# An antibody Fv against Sphingorhabdus TonB

The target was the energy transducer TonB from Sphingorhabdus, possibly just one domain of it. Its site combined strands bearing hydrophobic side chains with serine-rich loops and the start of a helix. Every structure and binding effect described here was predicted by computation, and none was measured.

Target sequence: MAMKPILYTGICAAMLCAAPCSASSAEGSGVASSVEAITADYPVRALREGRQGTVIVQVTVAPDGRPKSCLVSSSSGHADLDRAACTSAMRAGGFPPISAQAGERHYLRKAEFRIEE

Starting heavy-chain and light-chain sequences: VH: QVQLVQSGAEVKKPGASVKVSCKASGYTFTGYFISWVRQAPGQGIEWMGWINTEEGDPNYAQKVQGRVTMTTDRSTSTAYMDLRSLRSDDTAVYYCARFLSPGRRGRRPGGNDWVWGQGTTVTVSS VL: DVVMTQSPLSLPVTLGQPASISCRSSQSLLLDPGNNLLNWFQQRPGQSPRRLIYKASNRDSGVPDRFSGSGSGTDFTLKISRVEAEDVGFYYCMQLLLRPYTFGGGTKVEIK

Computed backbone of the complex, before any changes:
């Protein structure tokens, strides 16, 4: 039985839970520990010219999990890397549906652009 | 000696515009972003946005989107903040601040090295 | 918007005694383990703000070692181990993880 066991008041939810649950985890706008990483498409010119950095983006998501918009919350200092991070975050998905009563949610994602030696 | 020197105090009527300048010296202007913040009398500090000084790309807080324009002039190492359609609740001290974006990869000292200008008082009254 | 709540709002202290200022965020400011995007600023009377602490616990250059920052996630503290007369003024926390960047309401430190 794989339920969200933390206080599924109605039988800790039905036997429909697909995965084990943890009381310390939360989906949606908040990350309980650290900002989730994504793999972003490295812009060809940025890679060729050696631009690197970390971008933190804030994705606004409808309750059904559809991404609506993306803002850069922490810039890499390079506009092409920043745009690539938002584009990749919008396309990557991984935004679970939530209650329609919760409205829109904000998710943070980080994209690291690093050139390996 | 890093220094940000802002333009002088302004008194404006509602509906007017104000443009505050922020002249930077003592460092490479394009190596840091410029943030704009304001502090109304007896109130907290409100962030208005930042501008990428290398590319001239601004990023505005949603609350001021549509009324503010942030620009730079690299030849004079000067940032500008133009606030339009002034209201009495825009009365505040406006600050520019140099900072290094947290995501910027580099070897710069002091982490997110914030340095503030002296402030520009803008008073909007009938 | 991330709400930054400071306490106390007013902090009268005796010279040479410790002072402690709390800052709580409505959302976690943790970017990576050990890396919280939170700054502390000091604003002396009649002056512009000056940064004291970055990334929650790192003292800025030229800041006396009587200032220290601690905390992680949503709860942060600025401590002054022995308050001096020059420490009078307002202290603000600021988060830089989520847009818009937001500040705490401030804590006034004064000598009683």
């Amino acid at each position: 039985m794989a339920m969200k066991p933390i206080l599924y008041t109605g039988i800790c939810a039905a036997m429909l839970c697909a995965a084990p649950c943890s009381a310390s985890s939360a989906e949606g706008s908040g990350v309980a520990s650290s900002v989730e990483a994504i793999t972003a498409d490295y812009p060809v010119r940025a890679l060729r010219e050696g631009r690197q950095g970390t971008v933190i983006v804030q994705v606004t998501v409808a309750p059904d999990g559809r991404p609506k918009s993306c803002l850069v919350s922490s810039s890499s200092g390079h506009a092409d890397l920043d745009r690539a991070a938002c584009t990749s975050a919008m396309r990557a998905g991984g935004f679970p549906p939530i209650s329609a009563q919760a409205g829109e949610r904000h998710y943070l994602r980080k994209a690291e652009f690093r050139i390996e030696e | 000696q890093v220094q940000l020197v802002q333009s002088g105090a302004e008194v404006k009527k509602p509906g007017a515009s104000v443009k505050v300048s922020c002249k930077a010296s003592g460092y490479t202007f394009t190596g840091y972003f410029i943030s704009w913040v304001r502090q109304a009398p007896g109130q907290g500090i409100e962030w208005m946005g930042w501008i990428n000084t290398e590319e001239g790309d601004p990023n505005y807080a949603q609350k001021v989107q549509g009324r503010v324009t942030m620009t730079t002039d690299r030849s004079t190492s000067t940032a500008y903040m133009d606030l339009r359609s002034l209201r009495s609740d825009d009365t505040a001290v406006y600050y520019c601040a140099r900072f290094l974006s947290p995501g910027r990869r580099g070897r710069r000292p002091g982490g997110n090295d914030w340095v503030w200008g002296q402030g520009t008082t803008v008073t909007v009254s009938s | 918007d991330v709400v930054m709540t400071q306490s106390p709002l007013s902090l009268p202290v005796t010279l040479g005694q410790p002072a402690s200022i709390s800052c709580r965020s409505s959302q976690s400011l943790l970017l990576d383990p050990g890396n919280n995007l939170l700054n502390w600023f000091q604003q002396r009377p009649g002056q512009s703000p000056r940064r004291l602490i970055y990334k929650a616990s790192n003292r800025d250059s030229g800041v006396p070692d009587r200032f220290s920052g601690s905390g992680s996630g949503t709860d942060f503290t600025l401590k002054i181990s022995r308050v001096e007369a020059e420490d009078v003024g307002f202290y603000y926390c600021m988060q830089l993880l989520l847009r818009p960047y937001t500040f705490g309401g401030g804590t006034k430190v004064e000598i009683k």

Residues were numbered sequentially along each chain, without an antibody numbering scheme. Each design added one substitution to the parent sequence, meaning the best design up to that point.

## The heavy-chain CDR-H3 loop

Under heavy-chain p.Ser101Asn, predicted binding to the target was better. Serine had made no steady contact, whereas asparagine lay against target Ser75 and Gly77. Its longer polar side chain probably reached a loop that serine could not. Although light-chain Leu30 and Leu97 lost some packing, this design became the parent sequence.

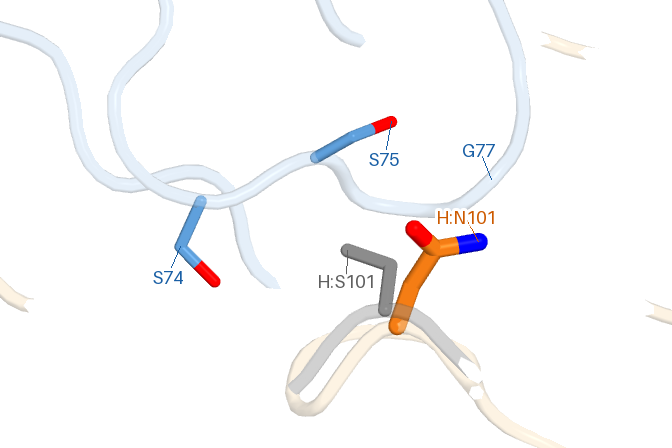
Heavy-chain p.Ser101Asn beside target Ser74, Ser75 and Gly77, with the old side chain gray, the new one orange and target residues blue. Only one of the repeated predictions is pictured each time, with dashes for its possible hydrogen bonds; the text follows the consensus of the predictions, so the two can differ.

The heavy-chain p.Arg105Asn design was assessed next, and its predicted binding was far weaker than that of the parent sequence. Arginine had hydrogen-bonded to target Gln52 and rested against both Gln52 and Arg114, despite sharing the latter's charge. With asparagine, the antibody could not be placed reliably. Arginine's reach seemed to outweigh any repulsion, and it was kept.

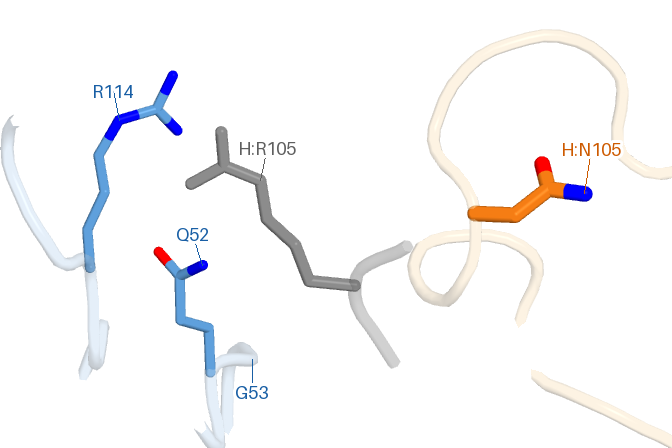
Heavy-chain p.Arg105Asn, laid onto the parent's pose, near target Gln52, Gly53 and Arg114.

## The light-chain CDR-L1 loop

Introduced into the parent sequence, light-chain p.Pro33Thr produced a large loss in predicted binding. Proline had only grazed target Ser34, yet the threonine design had no dependable binding arrangement. The contacts did not explain this, though proline's rigid ring may have held the loop in shape. Proline stayed.

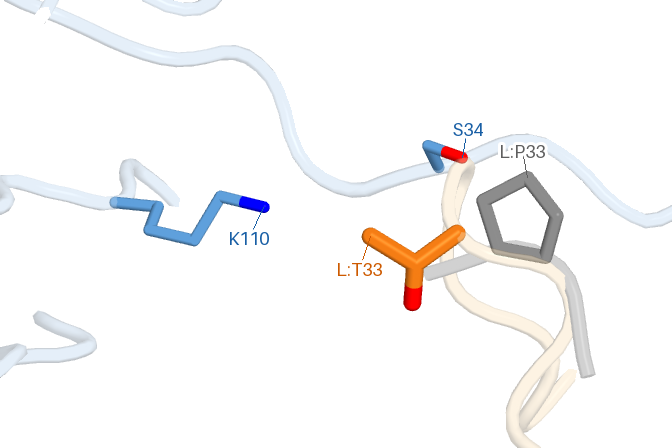
Light-chain p.Pro33Thr, laid onto the parent's pose, near target Ser34 and Lys110.

When light-chain p.Leu31Lys was applied, predicted binding went down sharply. Leucine had nestled against target Val35 and Ile56, with a backbone-to-backbone hydrogen bond to Val35. Lysine left the complex without a well-defined fit and was discarded. A positive charge probably suited this hydrophobic patch poorly, especially with target Lys110 nearby.

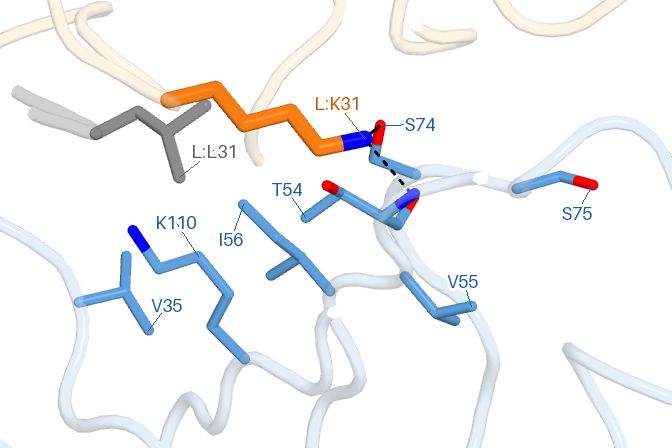
Light-chain p.Leu31Lys among target residues including Val35, Ile56 and Lys110.

## The target's serine-rich loop and neighboring strands

Grafting heavy-chain p.Arg104Gln onto the parent sequence improved its predicted grip on the target. Arginine had merely brushed the target stretch from Ser75 to His78. Glutamine settled against Ser76 and Gly77, and heavy-chain Asn101 gained a hydrogen bond to the backbone of target Ser75. A shorter, neutral side chain apparently fitted this loop more closely, and the substitution was carried forward.

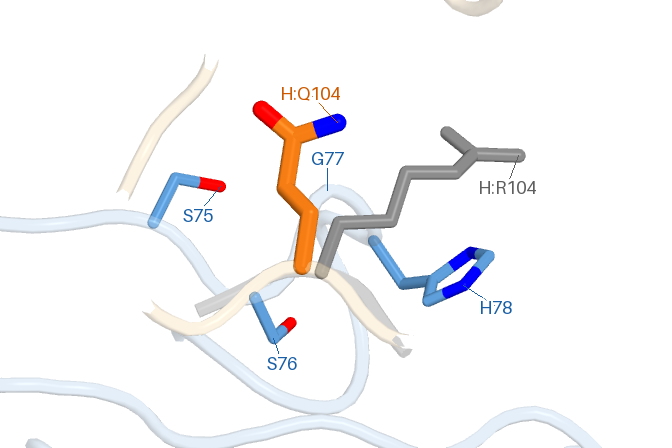
Heavy-chain p.Arg104Gln beside target Ser75, Ser76, Gly77 and His78.

Under light-chain p.Leu98Phe, computed binding was better. Both leucine and phenylalanine leaned on target Leu108, so no new partner accounted for the gain. The broader aromatic ring may have covered that hydrophobic side chain more fully. This design became the parent sequence.

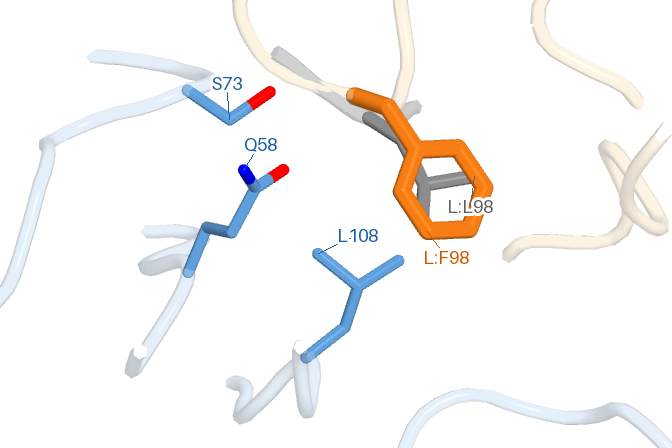
Light-chain p.Leu98Phe near target Gln58, Ser73 and Leu108.

For the heavy-chain p.Phe33Ile design, modelled binding was far weaker than that of the parent sequence. The CDR-H1 phenylalanine had lain against target Ser75 and Gly77, but isoleucine scarcely reached Ser75. Heavy-chain Glu55 also lost contact with target His78, as did light-chain Arg99 with target Val72. A flat ring probably matched the exposed backbone around glycine better than a branched side chain, and phenylalanine was retained.

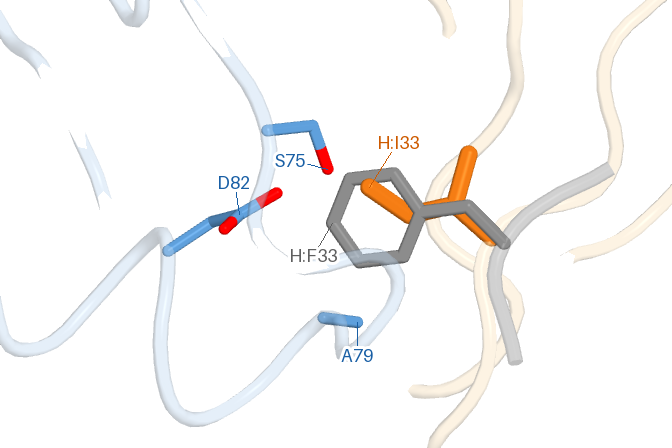
Heavy-chain p.Phe33Ile, with the old binder laid onto the new pose, near target Ser75, Ala79 and Asp82.

Introducing light-chain p.Asp32Phe produced a loss in predicted binding. Aspartate had formed a salt bridge with target Lys110, whereas phenylalanine found no lasting partner. Heavy-chain Pro102 also came away from target Ser74. Giving up a charge pair with nothing in return was the likely cost, and aspartate stayed.

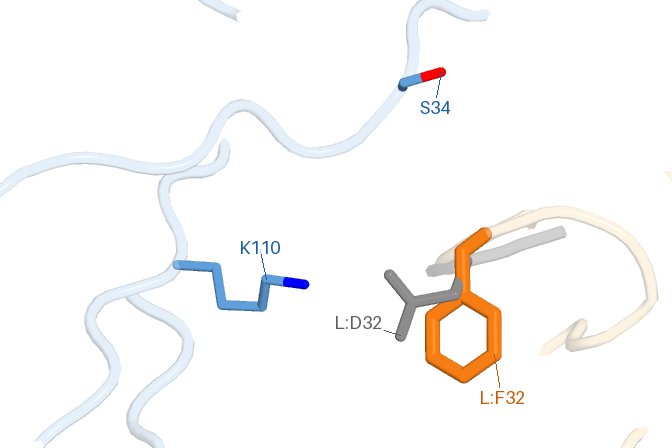
Light-chain p.Asp32Phe near target Ser34 and Lys110.

With light-chain p.Phe98Glu applied, predicted binding fell steeply. Glutamate gave up the packing on target Leu108 and only skimmed Ser73, and the antibody shifted. The heavy chain picked up contacts with target His78 and Ala79, but its Asn52 and Glu55 lost hydrogen bonds to the backbone of target Gly77 and Ala79, respectively. Together with the leucine and phenylalanine results, this suggested that the position needed a hydrophobic side chain. The parent sequence was unchanged.

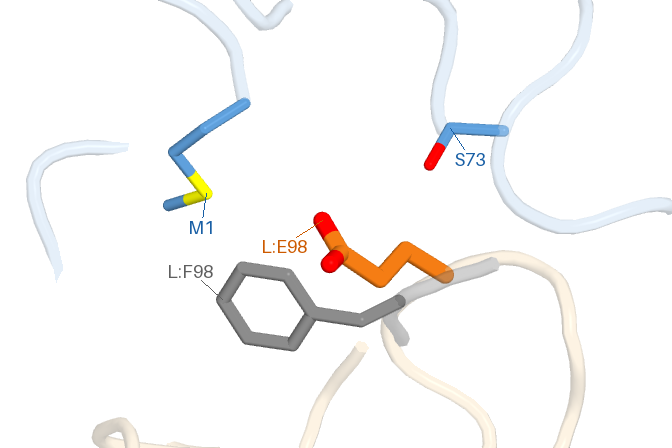
Light-chain p.Phe98Glu, with the old binder laid onto the new pose, shown with target Met1 and Ser73.

## The light-chain CDR-L3 and CDR-L1 contacts

Grafting light-chain p.Arg99Ile onto the parent sequence left its predicted grip essentially unchanged. Arginine had lain along target Leu71, Val72 and Ser73 and hydrogen-bonded to the Val72 backbone. Isoleucine lost Val72, but kept the other packing and a backbone hydrogen bond to target Gln58, which it now also leaned on. Heavy-chain Asn59 took up bonding to Val72, perhaps compensating. The substitution was not adopted.

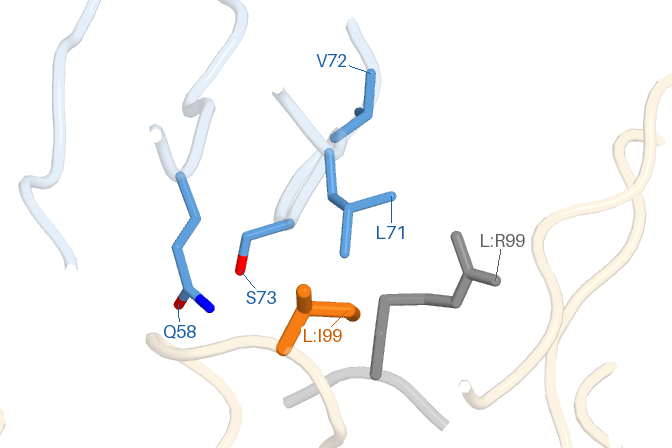
Light-chain p.Arg99Ile beside target Gln58, Leu71, Val72 and Ser73.

Under light-chain p.Leu30Tyr, predicted binding was largely unaffected. Leucine had rested on target Ser33, while tyrosine spread across Val31, Ala32 and Ser33 and bonded through its backbone to Ser34. However, light-chain Leu31 lost its backbone bond to target Val35, and light-chain Asp32 lost its salt bridge. Gains and losses appeared to cancel, so leucine stayed.

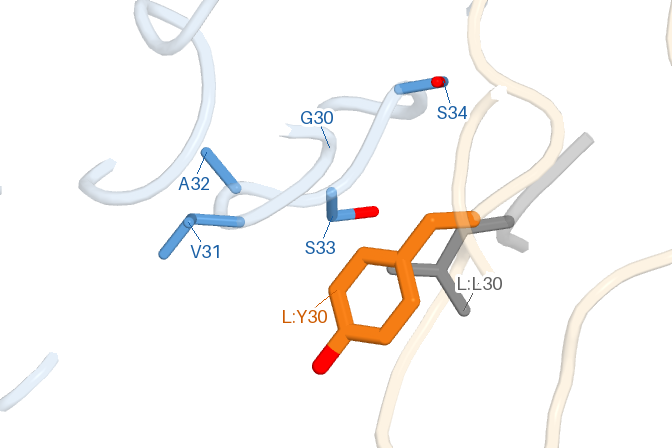
Light-chain p.Leu30Tyr along the target stretch from Gly30 to Ser34.

The light-chain p.Leu30Asn design had computed binding on par with that of the parent sequence. Asparagine exchanged leucine's contact with target Ser33 for packing on Val31 and a backbone pairing with Ser34. The bond between light-chain Leu31 and target Val35 was again lost. This target loop seemed able to accommodate quite different side chains, and the parent sequence stood.

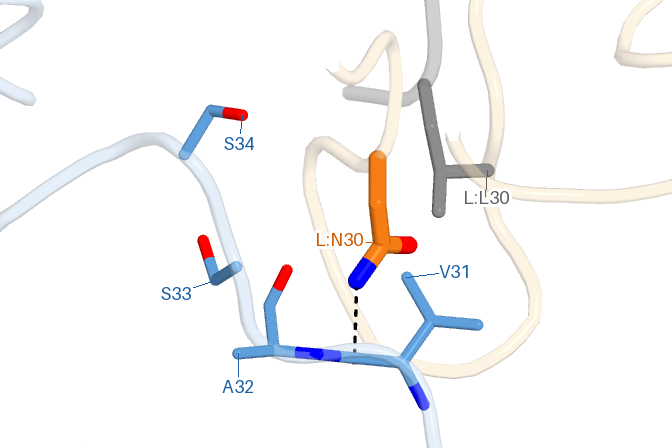
Light-chain p.Leu30Asn beside target Val31, Ala32, Ser33 and Ser34.

Introduced into the parent sequence, light-chain p.Leu31Phe produced no net change in predicted binding. Phenylalanine kept leucine's contact with target Ile56 but lost Val35, and its backbone bonded to target Lys110 instead. Light-chain Ser28 and Leu30 gained hydrogen bonds to the target's Ala32–Ser34 stretch. Unlike lysine, phenylalanine preserved the position's hydrophobic character, which probably explained why it was tolerated. It was not carried forward.

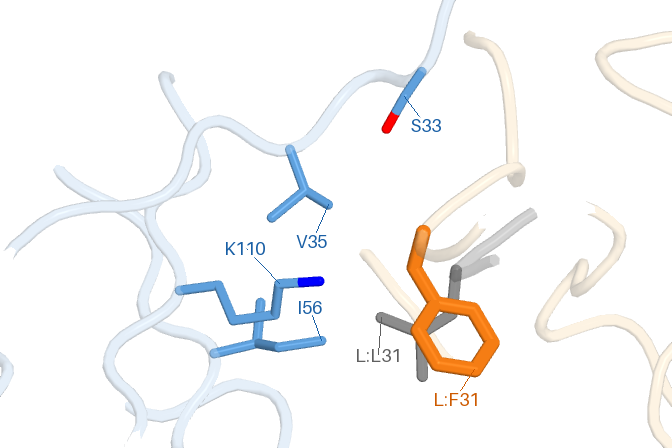
Light-chain p.Leu31Phe near target Ser33, Val35, Ile56 and Lys110.

When light-chain p.Arg99Ser was applied, predicted binding stayed about flat. Like isoleucine, serine lost arginine's contacts with target Val72 but kept Leu71, Ser73 and the backbone bond to Gln58. Heavy-chain Asn59 again bonded to the backbone of target Val72. The position's contribution apparently depended little on its side chain, and arginine remained.

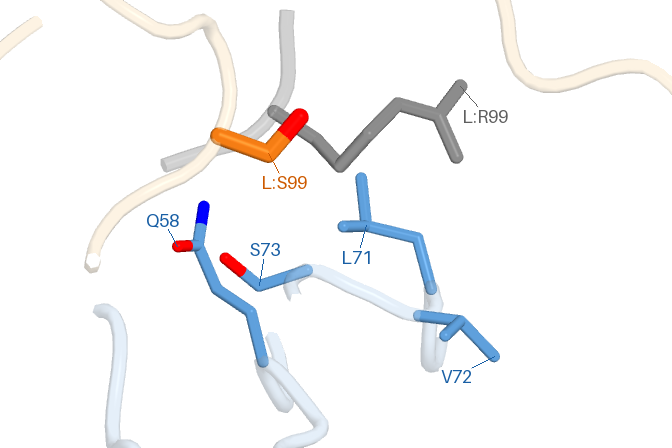
Light-chain p.Arg99Ser beside target Gln58, Leu71, Val72 and Ser73.

Grafting on light-chain p.Ser28Ile left the predicted grip much as it was. Serine had made only glancing contact with target Ser33, whereas isoleucine rested on Val31 and bonded through its backbone to Ser34. Light-chain Leu30 gained contacts along the same loop, but light-chain Leu31 lost its backbone bond to target Val35. This looked like an even exchange, and serine was kept.

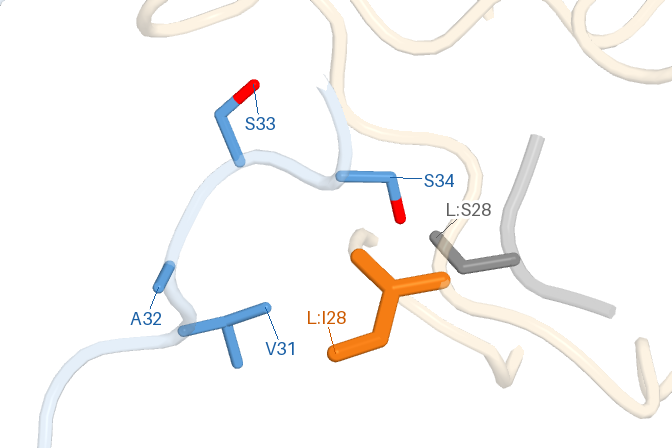
Light-chain p.Ser28Ile beside target Val31, Ala32, Ser33 and Ser34.

## The interface as a whole

The best design carried heavy-chain p.Ser101Asn and p.Arg104Gln together with light-chain p.Leu98Phe. It was predicted to bind far better than the starting antibody, and its interface was modelled with confidence.

Final sequences: VH: QVQLVQSGAEVKKPGASVKVSCKASGYTFTGYFISWVRQAPGQGIEWMGWINTEEGDPNYAQKVQGRVTMTTDRSTSTAYMDLRSLRSDDTAVYYCARFLNPGQRGRRPGGNDWVWGQGTTVTVSS VL: DVVMTQSPLSLPVTLGQPASISCRSSQSLLLDPGNNLLNWFQQRPGQSPRRLIYKASNRDSGVPDRFSGSGSGTDFTLKISRVEAEDVGFYYCMQLLFRPYTFGGGTKVEIK

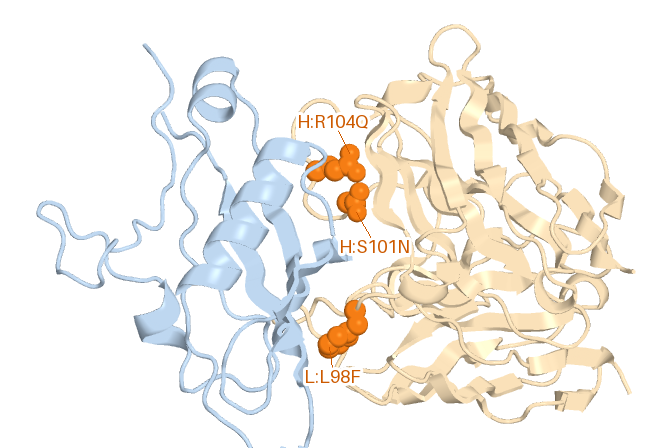
The whole final complex, with the target pale blue, the binder pale orange and side chains that differ from the start shown as orange spheres.

On the heavy chain, the predictions favored an aromatic ring at position 33 and neutral amides at 101 and 104, all fitted against the target's Ser75–Gly77 loop. They also favored the long arginine at 105, facing target Gln52.

On the light chain, they favored hydrophobic side chains at 31, against target Ile56, and at 98, where phenylalanine did best against target Leu108. Aspartate was preferred at 32, opposite target Lys110, and proline at 33. Light-chain positions 28, 30 and 99 tolerated change, but added contacts there came with losses elsewhere and no predicted gain.

The changes to avoid, by these predictions, were putting charges on the hydrophobic patches, shortening heavy-chain Arg105, removing the ring of heavy-chain Phe33 or light-chain Pro33, and trading light-chain Asp32 for a bulky nonpolar residue.